The starting design was a 119-residue nanobody that had no reliably modelled position on its target, a copper-binding protein from Erythrobacter aureus. All structures and binding effects described here were computed, not measured, and may be mistaken.

Target: MTNARRFSPIFVATVTPASIATGTAKNGNDYAKMQGATVQQDGKADKTMTVMAFGDQHAEVADHLIEGQPVDLAVQYDGGSLKVIGLPRAKAA

Starting binder: EVQLLESGGGLVQPGGSLRLSCAASGRISGVHIMAWFRQAPGKERELVSEIDNDDTAEYADSVKGRFTISRDNSKNTLYLQMNSLKPEDTAVYYCNALEVTTSGQEDYWGQGTLVTVSS

The predicted pose of the binder on its target:
């Protein structure tokens, strides 16, 4: 990392879902689709984006996804939407 | 924190193959990306390949089609399958783990394993 860049950056964003659609893909993976979610990132203007969580990442974050309630997620860009990579580790209070 | 230990390096002839392993231990459930870096003598460390928690892999152009990154979550082990090795692949290979926190990113590094490709 120190002398080389990552191919696809991962970052933390505060995501507030507007709606949450859930289902099971053909491969058996459960998913959540958060269309129209408010995405907040330090130092950047808020954005409205689709945020997707699949499979194990969906299972990890599912209990934290509540319409209208902000949640911190580790995310990565995926073709104009965000893909959930997991929960970020909280810093000690 | 997270401890990483590489193995599988050695001396191999051009055109040969090696499989590197990286055993991860400690607080590994928080790791978001794992990667292989390498550093050839006299050169800067460079990213070779990375894999995220969704098993999406990316590769440096110089190794595409020859190297394959993978992992086995049941064994907490990251792999790099290296085929069609060239003298230019000679380097110390380092395992890397990246964790995203609410305040930033944290990197963890192994000690490295030497790969020498020479006739």

Residues are numbered sequentially along each chain, not by an antibody scheme. The baseline is the best design at the time of each trial.

## Trial 1: N53D and E106D

Binder N53 in CDR2 became an acid, and E106 in CDR3 was shortened by one carbon. Without a settled pose, neither had contacts to assign. Computed binding went down. The variant could not be placed reliably either, so contacts offered no explanation. The starting design remained the baseline.

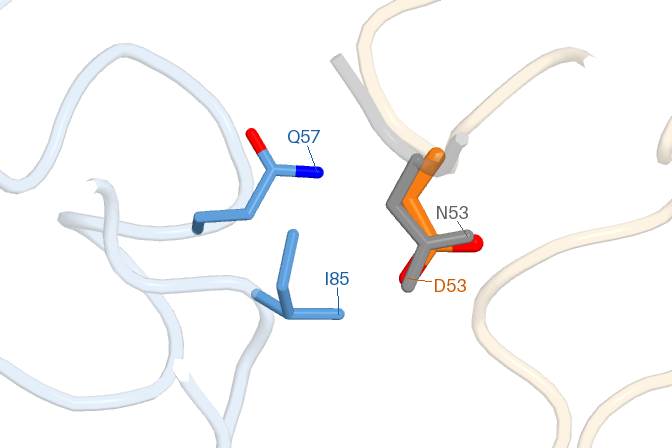
N53D near target Q57 and I85, with the old side chain in gray, the new one in orange and target residues in blue, as in all close-ups. Throughout, dashed lines are the polar contacts of just the one model drawn; a bond that most other predictions lack is treated as absent in the text.

## Trial 2: E58R and S103E

These edits reversed the charge of binder E58 in CDR2 and put an acid in place of S103 in CDR3. Neither old residue had a defined partner.

Predicted affinity was far higher, and this design became the baseline. The binder now had a clear pose. Its R58 lay against target F7 and Q76 and hydrogen-bonded to S8 and the backbone of Y77, while its E103 formed a salt bridge with target K91. Arginine's long stem and multiple hydrogen-bond donors plausibly suited this mixed aromatic and polar patch, but either edit could have driven the gain.

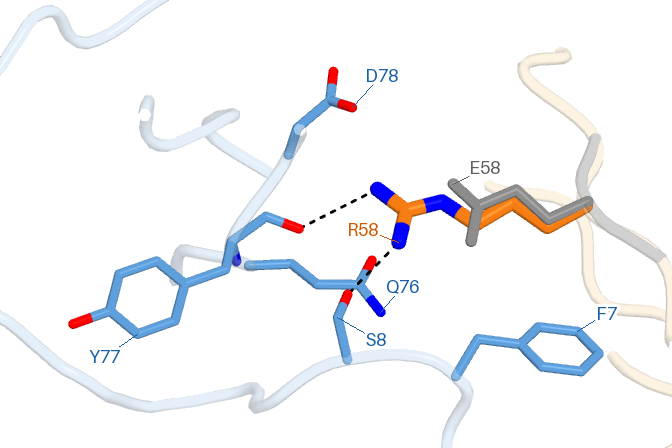
E58R with target F7, S8, Q76, Y77 and D78, the old binder superimposed on the new pose.

## Trial 3: D52S

Binder D52 in CDR2, which touched target Q57 and formed a salt bridge with K83, became serine. The edit was predicted to be deleterious and was dropped. S52 still hydrogen-bonded to target K83, but the charge pairing and the Q57 contact were gone. A neutral hydroxyl was probably a poorer partner for the lysine than a carboxylate.

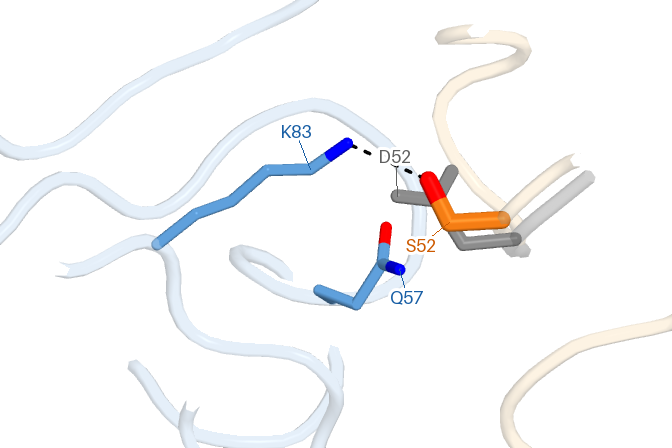
D52S beside target Q57 and K83.

## Trial 4: R58Q and D107M

Glutamine replaced binder R58, the partner of target F7, S8, Q76 and Y77. Methionine replaced D107 in CDR3, which had a salt bridge to target R6. Computed binding fell sharply, and the baseline stood. The variant had no dependable pose. Glutamine has less reach than arginine and methionine cannot form a salt bridge, so either change may have removed an anchor.

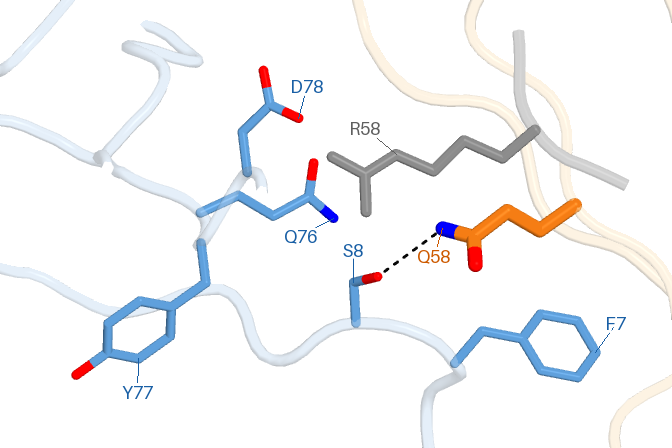
R58Q with target F7, S8, Q76, Y77 and D78.

## Trial 5: R58E and Q105E

Binder R58, on the patch around target F7, returned to glutamate. Q105 in CDR3, which touched target N3 and I10 and hydrogen-bonded to the I10 backbone, also became glutamate. Predicted affinity was much lower, and neither edit was kept. The pose became uncertain even with binder E103 present. This was consistent with an important role for R58, although Q105E may have shared the blame.

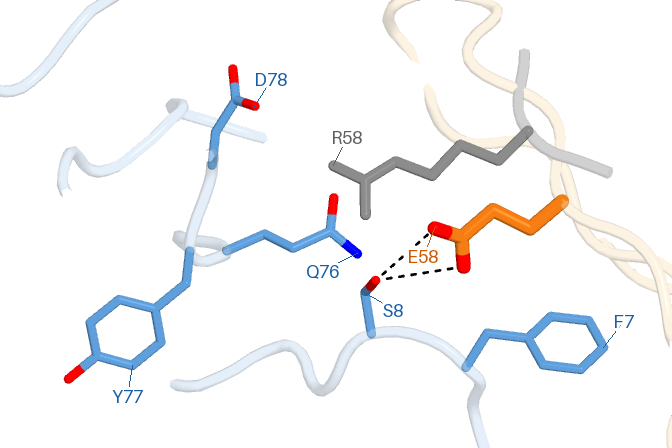
R58E with target F7, S8, Q76, Y77 and D78.

## Trial 6: E50L and D52E

Two CDR2 acids were changed. Binder E50 had paired with target R6, rested against F7 and hydrogen-bonded to Q76, while binder D52 had met target Q57 and K83. Together the edits were predicted to be strongly deleterious, and they were discarded. No clear pose remained. Leucine could make neither of E50's polar bonds, and the longer acid at 52 may have fitted poorly, but the two effects were not separated.

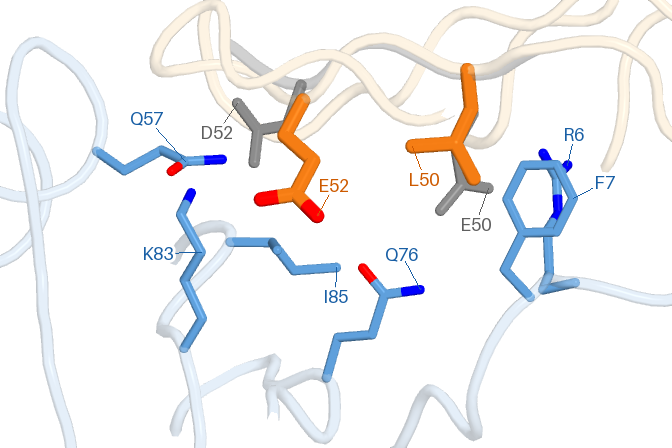
E50L and D52E, overlaid on the baseline pose, with target R6, F7, Q57, Q76, K83 and I85.

## Trial 7: G30S

Binder G30 in CDR1, whose backbone hydrogen-bonded to target R89, became serine. Computed binding went up, and the edit entered the baseline. S30 kept the backbone bond and also packed against R89. The added contact may have helped, as may the reduced loop flexibility that usually comes with replacing glycine.

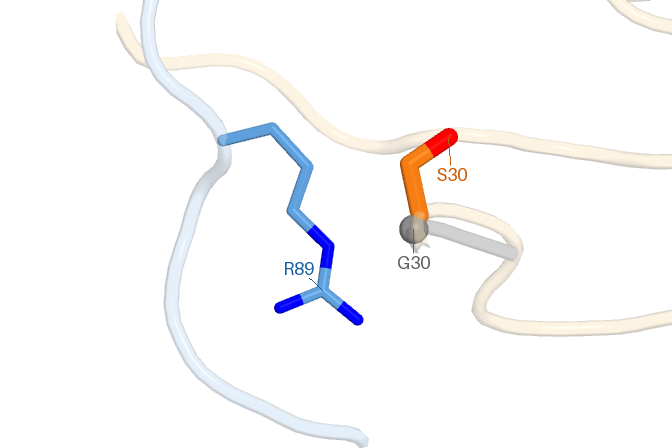
G30S beside target R89.

## Trial 8: V31I

The neighbouring binder residue, V31, only grazed target R89 and was enlarged to isoleucine. The edit was predicted to be neutral and was not adopted. I31 made the same marginal contact, so the extra carbon apparently found nothing useful to pack against.

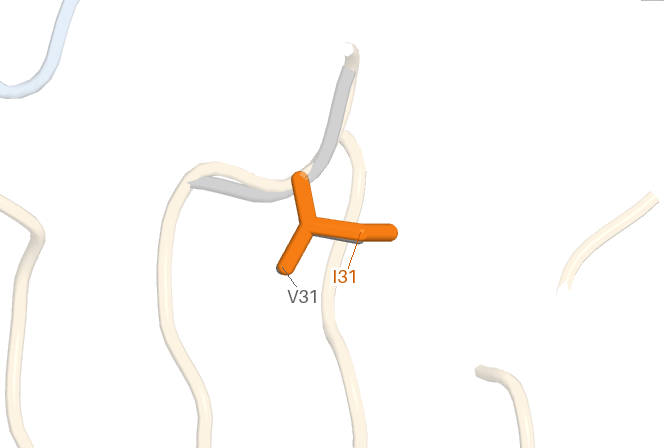
V31I, with no target residue near enough to be drawn.

## Trial 9: E106D

Binder E106, which had no persistent contact with the target, was shortened to aspartate, this time alone. Predicted affinity was essentially unchanged, and the baseline kept E106. D106 found no lasting partner either, which suggested that the acid's length mattered little in this setting.

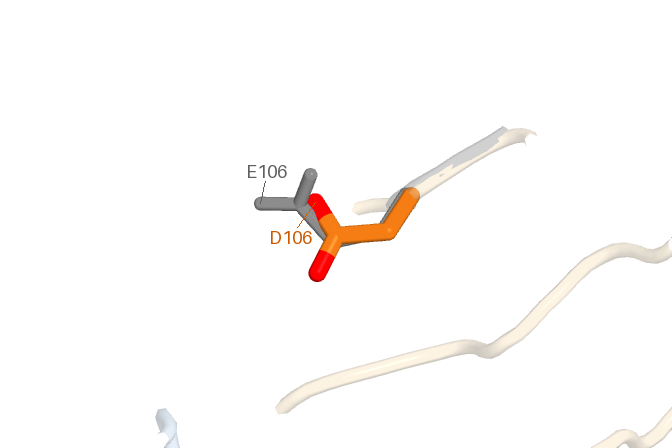
E106D, with no target residue within drawing distance.

## Trial 10: V31W

Tryptophan replaced binder V31, at the fringe of target R89. Computed binding dropped steeply, and valine stayed.

W31 itself still only brushed R89, but three nearby binder residues lost packing: S30 against target R89, H32 against G86, and I33 against I85. New contacts from binder E50 and R58 to target S8, and from binder V100 to target I10, did not compensate. Since isoleucine had been tolerated, the much bulkier ring probably disturbed how CDR1 sat.

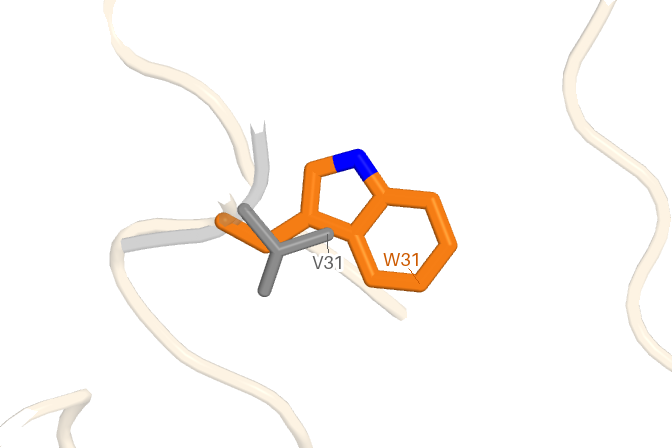
V31W, with no target residue close enough to show.

## Trial 11: D54N, Q105T and E106D

Three binder residues changed together. D54 in CDR2 had hydrogen-bonded to target N29, touched F54 and Q57, and formed a salt bridge with K83. Binder Q105 had contacted target N3 and I10, and E106 had no regular partner.

The combination was predicted to be beneficial and became the baseline. Binder N54 now lay against target G55 and Q57 and hydrogen-bonded to the backbone of D56. Binder T105 kept only the packing on target I10, and D106 formed a salt bridge with target K91. Elsewhere, binder D52 gained a hydrogen bond to target Q57 and V100 reached target V12, while S30 and T101 stopped packing on target R89 and T56 lost its bond to target K83.

A neutral amide may have sat more easily beside target D56, but no edit could be credited alone. E106D had been neutral by itself, so any benefit from it presumably depended on the other edits.

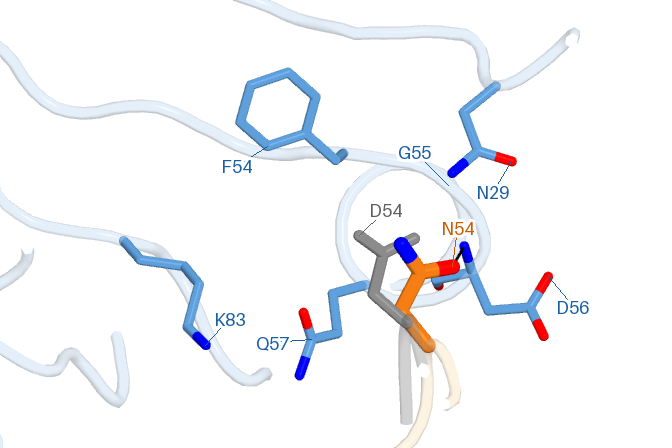
D54N among target N29, F54, G55, D56, Q57 and K83.

## Trial 12: L98V

Binder L98 in CDR3, lying against target R6 and I10, was trimmed to valine. Computed binding held about level, and leucine was retained. V98 touched I10 but no longer reached R6, while binder T102 picked up a contact with target P88. The loss may have been minor, or offset by that gain.

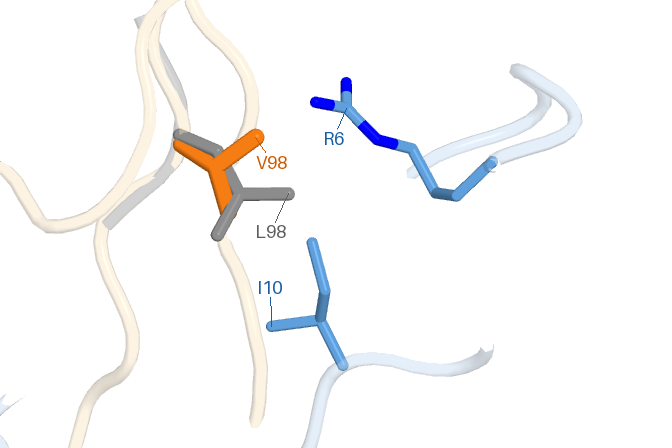
L98V beside target R6 and I10.

## Trial 13: E50G and Y59I

In CDR2, glycine replaced binder E50, the partner of target R6, F7 and Q76. Isoleucine replaced Y59, which only skimmed target F7. Predicted affinity was far lower, leaving the baseline unchanged. The binder could no longer be placed with confidence. Removal of the well-connected glutamate was the likelier cause, though Y59I was not tested separately.

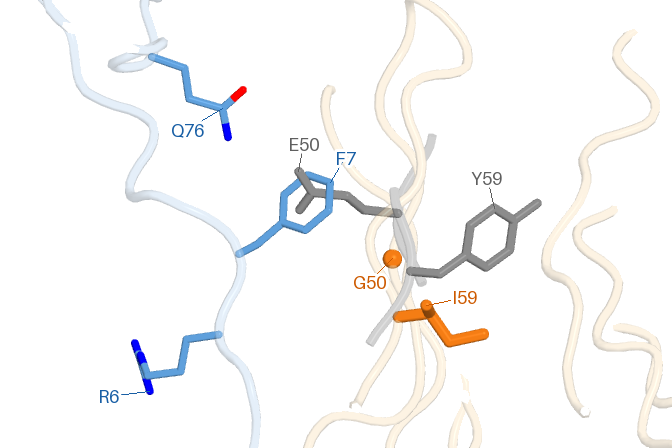
E50G and Y59I with target R6, F7 and Q76.

## Trial 14: V31I, I33V and T56D

Two conservative CDR1 swaps accompanied a new acid in CDR2. Binder V31 had grazed target R89, I33 had packed against target I85, and T56 had no stable contact in this baseline.

The set was predicted to be neutral and was not carried forward. Binder I31 stayed marginal, and V33 only brushed target R6, I10 and I85. The binder's new D56 formed a salt bridge with target K83. Binder S30 and T102 gained packing on target R89 and P88, respectively, while D52 lost its packing on target Q57. The gains and losses may have cancelled.

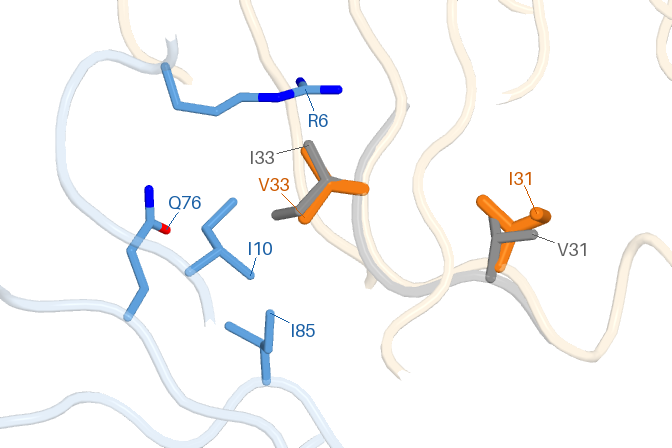
I33V and V31I with target R6, I10, Q76 and I85.

## Trial 15: V31D and E50R

Binder V31, in slight contact with target R89, became aspartate, and E50, paired with target R6 and touching F7 and Q76, became arginine. Computed binding went far down, and both edits were set aside. No reliable pose emerged. A positive charge facing R6 probably turned attraction into repulsion. All three variants that replaced E50 had lost their pose, although each carried a second edit.

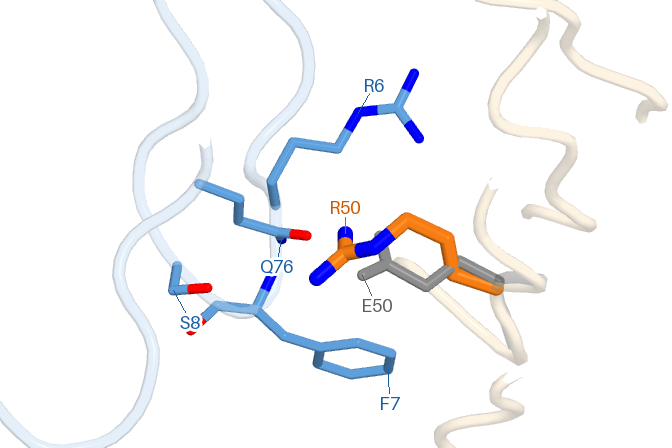
E50R, overlaid on the baseline pose, with target R6, F7, S8 and Q76.

## Trial 16: N53E and D106S

Glutamate replaced binder N53, which lightly touched target D56 and Q57. Serine replaced binder D106, which had a salt bridge to target K91. Predicted affinity was lower, and the baseline held.

Binder E53 packed against target D56 and Q57 but brought its charge close to the acids D56 and E60, and binder S106 had no lasting contact. Binder N54 gained hydrogen bonds to target Q57 and the F54 backbone, S30 regained packing on target R89, and D52 lost packing on Q57. Repulsion, the missing salt bridge or both likely outweighed the added contacts.

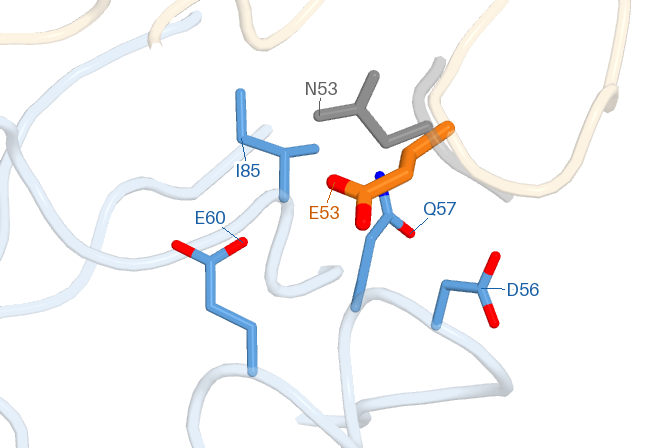
N53E near target D56, Q57, E60 and I85.

## The best design and what the target favors

The best design came from trial 11 and carried G30S, D54N, E58R, S103E, Q105T and E106D. Its predicted affinity was far higher than that of the start, and its interface was modelled with confidence.

Final binder: EVQLLESGGGLVQPGGSLRLSCAASGRISSVHIMAWFRQAPGKERELVSEIDNNDTARYADSVKGRFTISRDNSKNTLYLQMNSLKPEDTAVYYCNALEVTTEGTDDYWGQGTLVTVSS

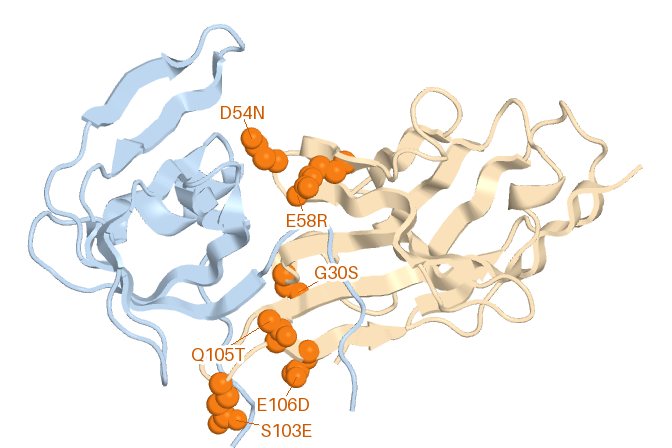
The final complex, with the target in pale blue, the binder in pale orange and side chains that differ from the start as orange spheres.

The predictions favored binder acids facing the target's basic residues: E50 and D107 at R6, D52 at K83, and D106 at K91. They also favored designs with arginine at binder position 58, beside target F7 and S8, and a neutral amide at 54. Single edits supported aspartate over serine at 52 and serine over glycine at 30, whereas the other preferences rested on combined edits.

Nonpolar and backbone contacts completed the modelled interface. Binder framework residues F37, L47, A60 and W109 covered target A4, R6 and F7. Binder H32 and I33 met target I85, and L98, V100 and T105 covered target I10, V12 and A74. The backbones of binder S30, V100 and T102 hydrogen-bonded to target R89.

The predictions argued against replacing binder E50 or R58, removing the charge at 52, or putting a ring as bulky as tryptophan at 31, where valine or isoleucine sufficed. An acid at binder position 53, near target D56 and E60, also looked unfavorable, although both such variants carried another edit.